The target was a HigA family addiction module antidote protein from Puniceicoccaceae, or possibly one domain of it. Its binding site was largely helical, with nonpolar and aromatic side chains flanked by charged residues and loops.

Target sequence: MTHKTHLPIDPPGTILLEEYLEPMGLTQKEVAEATGIAYVRFNEIIKGKRRINAEYSIRLGRYFGQHESFWQQMQADTDLRRIQAEKGPQIAREVRPARELASAR

Starting binder, an 83-residue miniprotein: SIKEKLKETLEAIEKSEDAGSAPYSIVAIHLRNALDRIDEGKPAISEFGKEAFKARLEKLEKIVPNTEVGKKLKELIEMLDKQ

Here is the predicted structure of the unmutated complex.
């Protein structure tokens, strides 16, 4: 049985590194320079230490030919999956849909 | 027609019991990106993004080849290969 040890949720930095930079033969330094993102901040994005905000999403989307929201959506997906894994059942117990509450009255 | 196939594939993914899993959600993000680009008057996929897009479609298709999602993915991959 084999599995990837570093991709349980597919963080956006991992996707960026493994699916874009590595297959295209691009270095982090080259992409940071081309996108205008400081190298230290770009490296932090790759390592998962810095979230992709709207500005970074616009810069990365323009560089890779993606809609400006693409990377921000990848970031939001990761955030949502992490919180669902950590707190999903608790939140489901605590919060009822408004439509159900209205119907029950 | 590519727009219609993208929409059909996205719908199939969203209806799947596994829609919340990373393989499905990542493909959904790619499909939404392509649809958003078309709505802006751009080609669905940029030349830079084409191989990453195809790789994600193929990865999911290999996982679920005999499902509605898998069939739609195969059709989409074939359309991309013809261009």
């Amino acid at each position: 049985m084999t599995h990837k040890t570093h991709l349980p949720i597919d963080p956006p930095g991992t996707i960026l590194l493994e699916e874009y930079l590595e297959p295209m033969g691009l270095t982090q330094k080259e992409v940071a320079e081309a996108t205008g993102i400081a190298y230290v901040r770009f490296n932090e994005i790759i390592k998962g230490k810095r979230r992709i905000n709207a500005e970074y999403s616009i810069r990365l989307g323009r560089y890779f030919g993606q809609h400006e929201s693409f990377w921000q959506q990848m970031q939001a997906d990761t955030d949502l999956r992490r919180i669902q894994a950590e707190k999903g059942p608790q939140i489901a117990r605590e919060v009822r849909p408004a439509r159900e509450l209205a119907s029950a009255r | 027609s590519i727009k219609e196939k993208l929409k059909e594939t996205l719908e199939a993914i969203e209806k799947s019991e596994d829609a919340g899993s990373a393989p499905y959600s990542i493909v959904a993000i790619h499909l939404r990106n392509a649809l958003d680009r078309i709505d802006e008057g751009k080609p669905a996929i940029s030349e830079f993004g084409k191989e990453a897009f195809k790789a994600r479609l193929e990865k999911l298709e290999k996982i679920v080849p005999n499902t509605e999602v898998g069939k739609k993915l195969k059709e989409l991959i074939e359309m991309l290969d013809k261009q």

Every structure described here, and every gain, loss or lack of change in binding, was computed rather than measured.

The binder's second helix lay along the target's Phe70, Met74 and Asp77, with Arg81 at one end and the Gly65 to His67 loop at the other. Its third helix covered the target's Glu19, Tyr20, Met24 and Phe64. Each design made one replacement in the reference, meaning the best binder so far, initially the starting sequence.

After replacement of isoleucine 29 with methionine, predicted binding was weaker. In the binder's second helix, Ile29 had packed against the target's Phe70, Gln73, Met74 and Asp77. The methionine variant could not be placed reliably on the target, so its contacts were unknown. A compact, branched side chain may have suited this spot better than a long, flexible one.

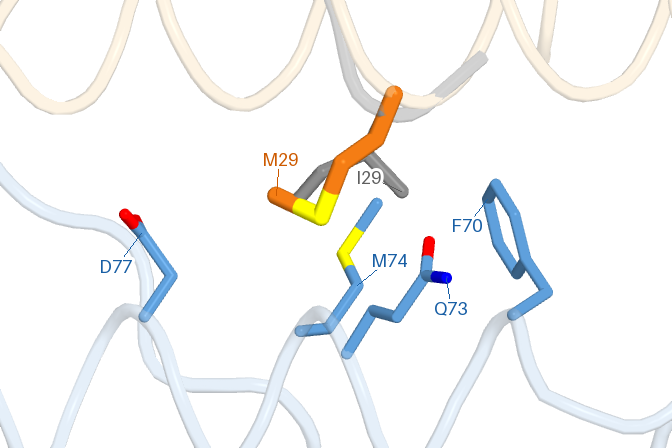
Isoleucine 29 to methionine beside target Phe70, Gln73, Met74 and Asp77, with the old side chain gray, the new one orange and target residues blue. Dashes in these pictures mark polar contacts in a single prediction; the text follows the consensus of the predictions, so the two can differ.

The binder carrying alanine 22 to tryptophan was expected to bind about as avidly as the reference. Ala22, at the start of the second helix, had only grazed the target's Ile9, Asp10 and Arg81. Tryptophan packed against these residues, reached Leu7 and Thr78, and hydrogen bonded to the Pro8 backbone. Elsewhere, binder Lys59 formed a salt bridge with target Glu19, and binder Ile63 met target Thr5 and Leu7. The broader contact brought no evident benefit, and Ala22 stayed.

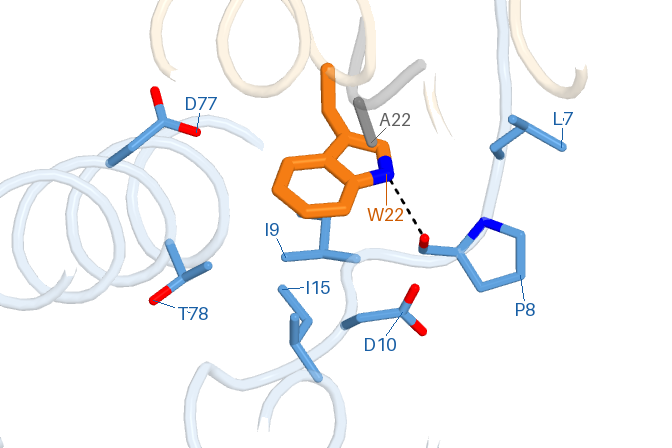
Alanine 22 to tryptophan, with target Leu7, Pro8, Ile9, Asp10 and Thr78.

The next design changed isoleucine 26 to arginine, and predicted affinity was maintained. From the second helix, Ile26 had packed on the target's Asp10, Ile15 and Met74. Arginine kept the Met74 contact, formed a salt bridge with Asp77, and hydrogen bonded to Thr78 and the Asp10 backbone. Binder His30 also reached Met74. The new polar bonds may only have offset the lost Ile15 packing and the cost of removing water from a charge. Ile26 was kept.

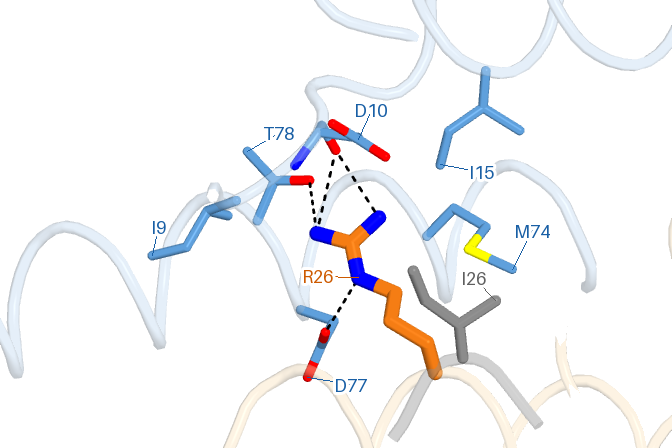
Isoleucine 26 to arginine, with target Asp10, Ile15, Met74, Asp77 and Thr78.

In the alanine 22 to leucine variant, the modelled interaction was preserved. Leucine turned alanine's glancing contact with target Ile9 into hydrophobic packing. Binder His30 gained a hydrogen bond to target Tyr20, and the bridge from Lys59 to Glu19 reappeared. As with tryptophan, extra bulk at this edge seemed to add little, and the reference was unchanged.

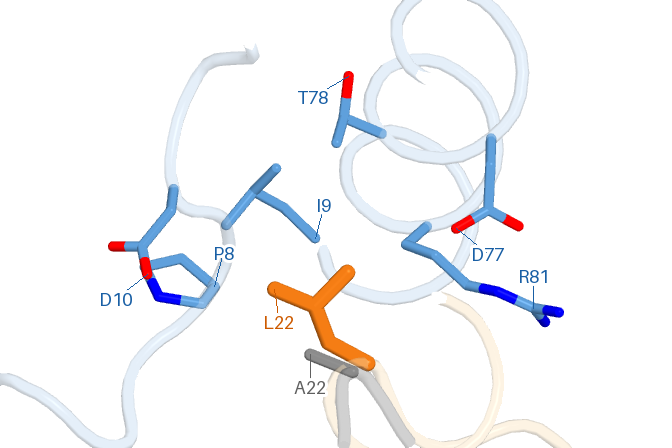
Alanine 22 to leucine, with target Ile9, Asp10 and Arg81.

With aspartate 36 changed to tyrosine, the binder was predicted to match the reference. Both side chains rested on the target's His67 from the far end of the second helix. An aromatic ring can pack well against histidine, but this one found no additional partner and was not carried forward.

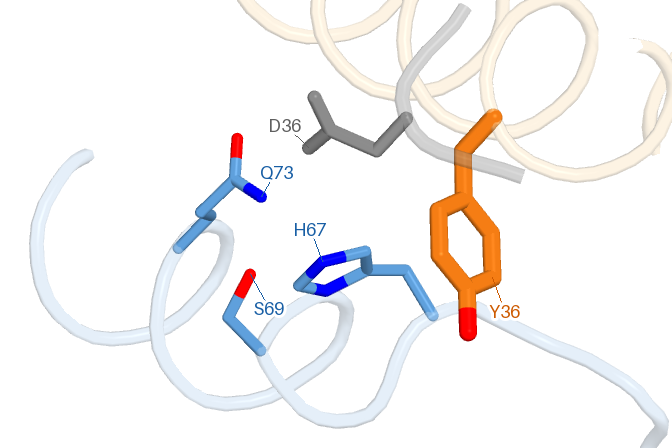
Aspartate 36 to tyrosine, with target His67, Ser69 and Gln73.

Computed binding after serine 21 to aspartate was about the same. Ser21, in the loop before the second helix, had hydrogen bonded through its backbone to target Arg81. Aspartate lost that bond and merely brushed His6 and Arg81, without forming the salt bridge its charge might suggest. Binder His30 again bonded to target Tyr20, possibly compensating. Ser21 remained.

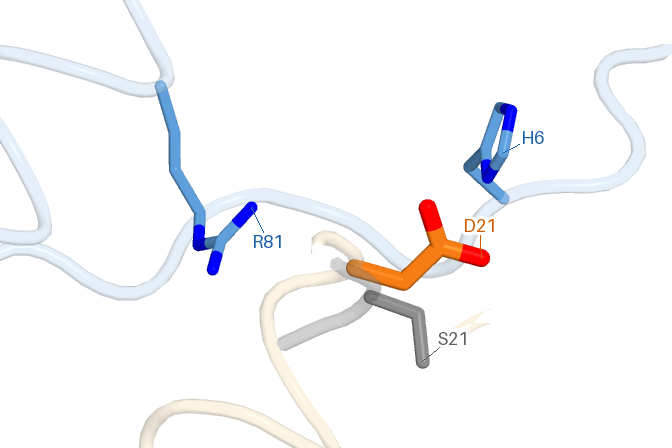
Serine 21 to aspartate, with target His6 and Arg81.

The binder carrying glycine 49 to valine was expected to bind far more avidly than the reference. Gly49, in the third helix, had made only faint contact with target Phe64, whereas valine packed against both Phe64 and Tyr20. It probably filled a gap beside these rings, burying nonpolar surface that glycine could not cover.

Binder His30 also bonded to Tyr20 and packed on Met74, and binder Lys59 paired with Glu19. Each of these contacts had appeared in earlier designs without a gain, which pointed to valine's own packing as the likelier cause. This design became the reference.

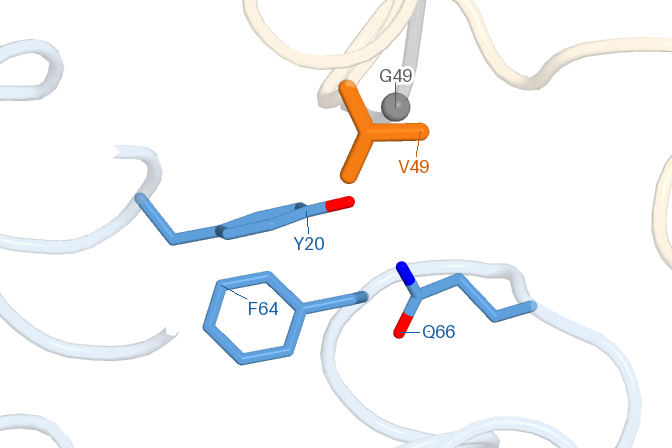
Glycine 49 to valine, with target Tyr20, Phe64 and Gln66.

Asparagine 66 to aspartate followed, and predicted affinity held steady. Neither side chain made a lasting contact with the target from this binder loop, so the added charge presumably had little to act on. Asn66 was retained.

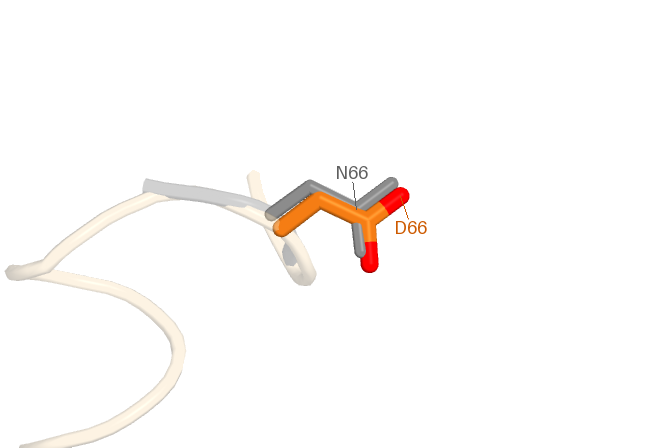
Asparagine 66 to aspartate, with no target residue close enough to be drawn.

In the arginine 37 to lysine variant, the computed interaction was essentially unaltered. Arg37, late in the second helix, had hydrogen bonded to the backbone of target Gly65 and packed on Gln66. Lysine, likewise long and positively charged, did both and also touched His67. The two appeared interchangeable, and arginine stayed.

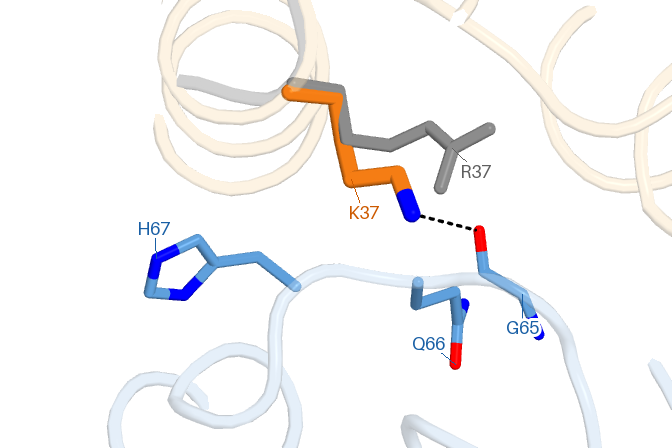
Arginine 37 to lysine, with target Gly65, Gln66 and His67.

With asparagine 33 changed to serine, the binder was predicted to outperform the reference. In the second helix, Asn33 had hydrogen bonded to the backbone of target His67 and packed on His67 and Phe70. Serine kept the hydrogen bond and the Phe70 contact but no longer packed on His67. Binder Arg37 gained packing on Gly65 and His67, while binder His30 lost its contact with Met74. The smaller side chain may have let the helix settle more comfortably against the target's loop while still satisfying its backbone. This design, carrying Ser33 and Val49, became the reference.

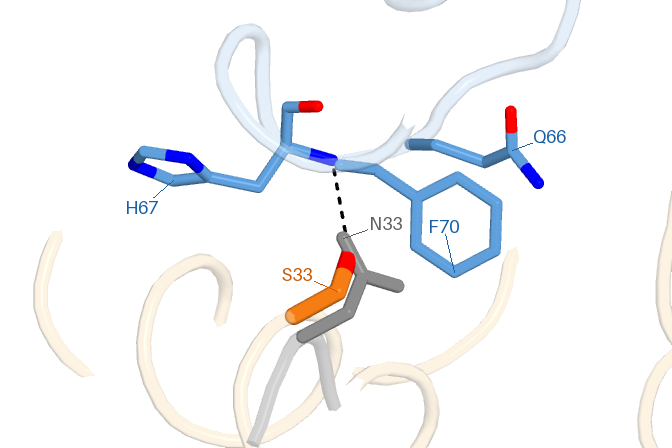
Asparagine 33 to serine, with target Gln66, His67 and Phe70.

When arginine 37 to lysine was tried in this new background, predicted binding was again about the same. Lysine packed on the target's Gln66 and His67 but lost arginine's hydrogen bond and packing with Gly65. That bond therefore seemed to contribute little, although Arg37 remained in the reference.

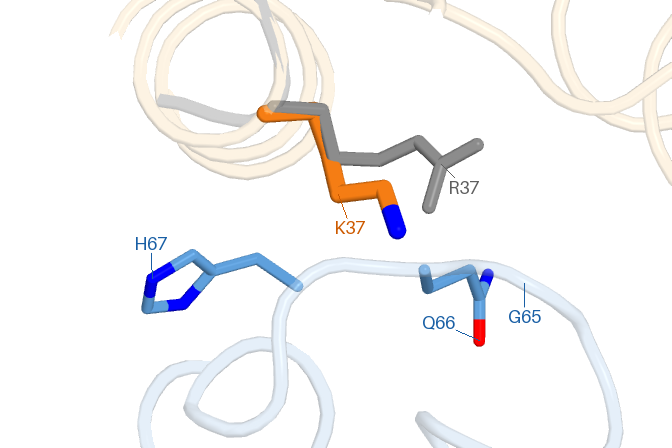
Arginine 37 to lysine in the Ser33 background, with target Gly65, Gln66 and His67.

The binder carrying aspartate 36 to asparagine was expected to bind as avidly as the reference. The neutral amide lay against target His67 just as the acid had. Together with the tyrosine result, this suggested that the contact did not depend on a negative charge. Asp36 was kept.

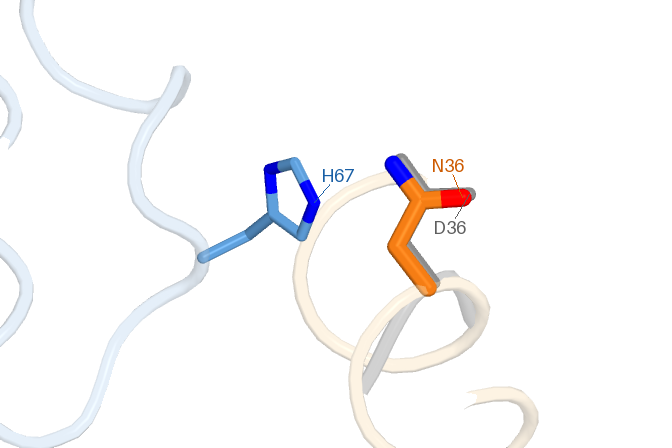
Aspartate 36 to asparagine, with target His67.

Another design changed arginine 56 to leucine, and predicted affinity worsened. Arg56, in the third helix, had formed a salt bridge with target Glu19. Leucine still touched the glutamate but could not pair with its charge. Placing a hydrocarbon against an acidic group in place of a positive partner probably explained the loss, and Arg56 stayed.

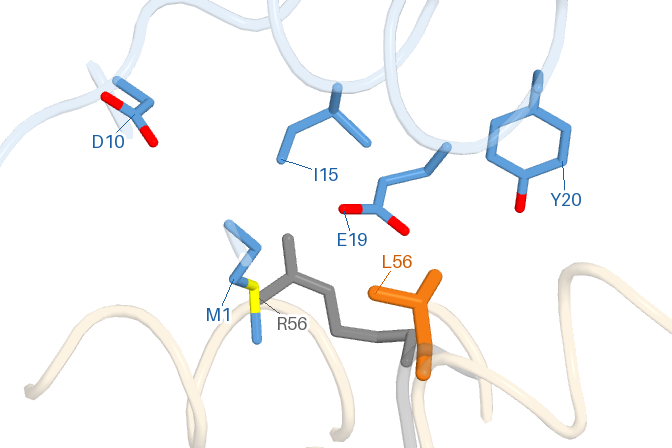
Arginine 56 to leucine, with target Asp10, Ile15, Glu19 and Tyr20.

In the glycine 20 to aspartate variant, the modelled interaction was preserved. This binder loop residue hydrogen bonded to target Arg81 through its backbone both before and after the replacement. The new carboxylate made no salt bridge, so the side chain appeared to matter little. The reference kept Gly20.

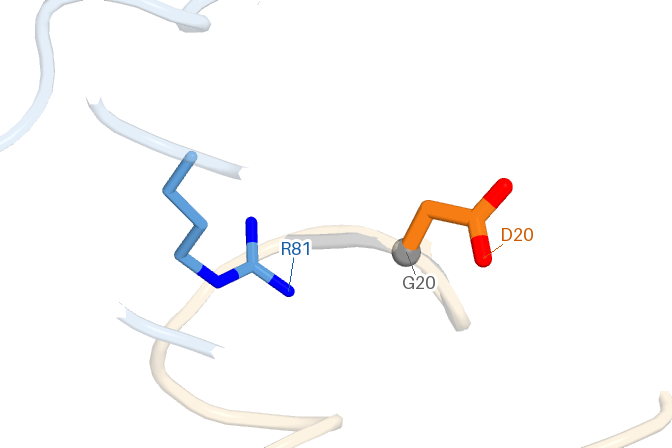
Glycine 20 to aspartate, with target Arg81.

With alanine 22 changed to glutamate, the binder was predicted to perform on a par with the reference. Ala22 by now packed on target Arg81. Glutamate kept that contact and added packing on Asp10, but brought its negative charge close to that aspartate. Packing and repulsion may have cancelled, or the position may simply have been permissive, as tryptophan and leucine had suggested. Alanine remained.

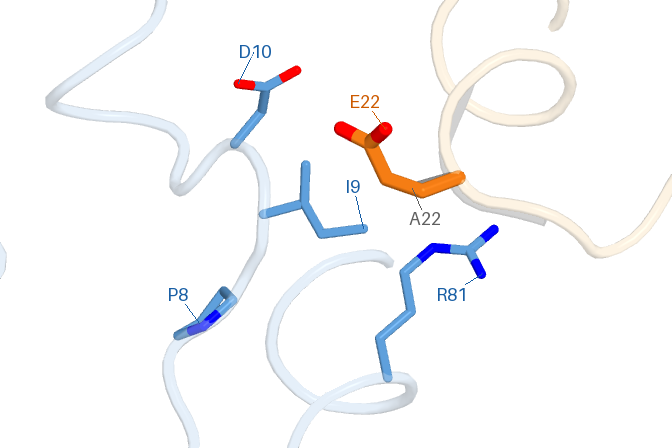
Alanine 22 to glutamate, with target Pro8, Ile9, Asp10 and Arg81.

Computed binding after arginine 37 to leucine was about the same. Leucine packed on the target's Gln66 and His67 but gave up arginine's contacts with Gly65, and binder Ser46 also stopped packing on that glycine. Unlike position 56, this position apparently did not need a positive charge. The replacement was not adopted.

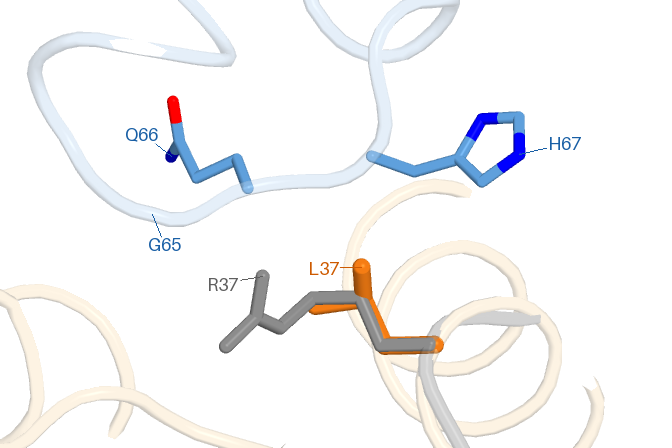
Arginine 37 to leucine, with target Gly65, Gln66 and His67.

The best design overall combined glycine 49 to valine with asparagine 33 to serine. It was predicted to bind far better than the starting binder, and its interface was modelled with confidence.

Final binder: SIKEKLKETLEAIEKSEDAGSAPYSIVAIHLRSALDRIDEGKPAISEFVKEAFKARLEKLEKIVPNTEVGKKLKELIEMLDKQ

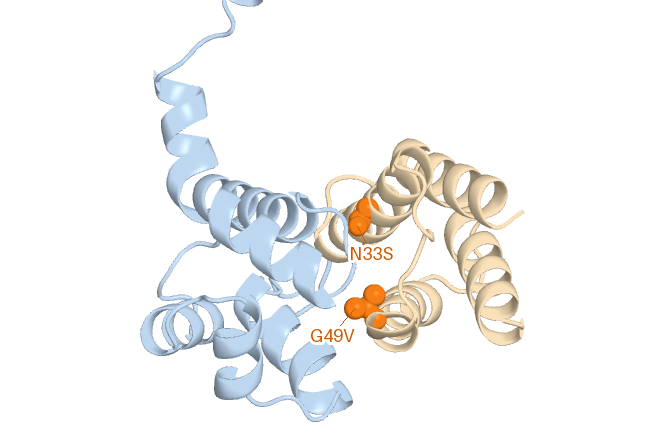
The final complex, with the target pale blue, the binder pale orange and the side chains that differ from the start as orange spheres.

Taken together, the predictions favored a compact hydrophobic side chain at binder position 49, against target Tyr20 and Phe64, and a small hydrogen-bonding one at 33, facing the His67 backbone. They also favored keeping branched isoleucine at 29, against Phe70 and Met74, and positively charged arginine at 56, opposite Glu19. Around these, the modelled interface drew on binder Phe48 packing against Met24, Tyr63 and Phe64, binder His30 bonding to Tyr20, and binder Ser25 bonding to Asp77 and Arg81, although none of those three binder residues was varied.

The choices to avoid, by these predictions, were glycine at 49, methionine at 29 and leucine at 56. Binder positions 20, 21, 22, 26, 36, 37 and 66 tolerated the replacements tried, but added bulk or altered charge there brought no predicted gain.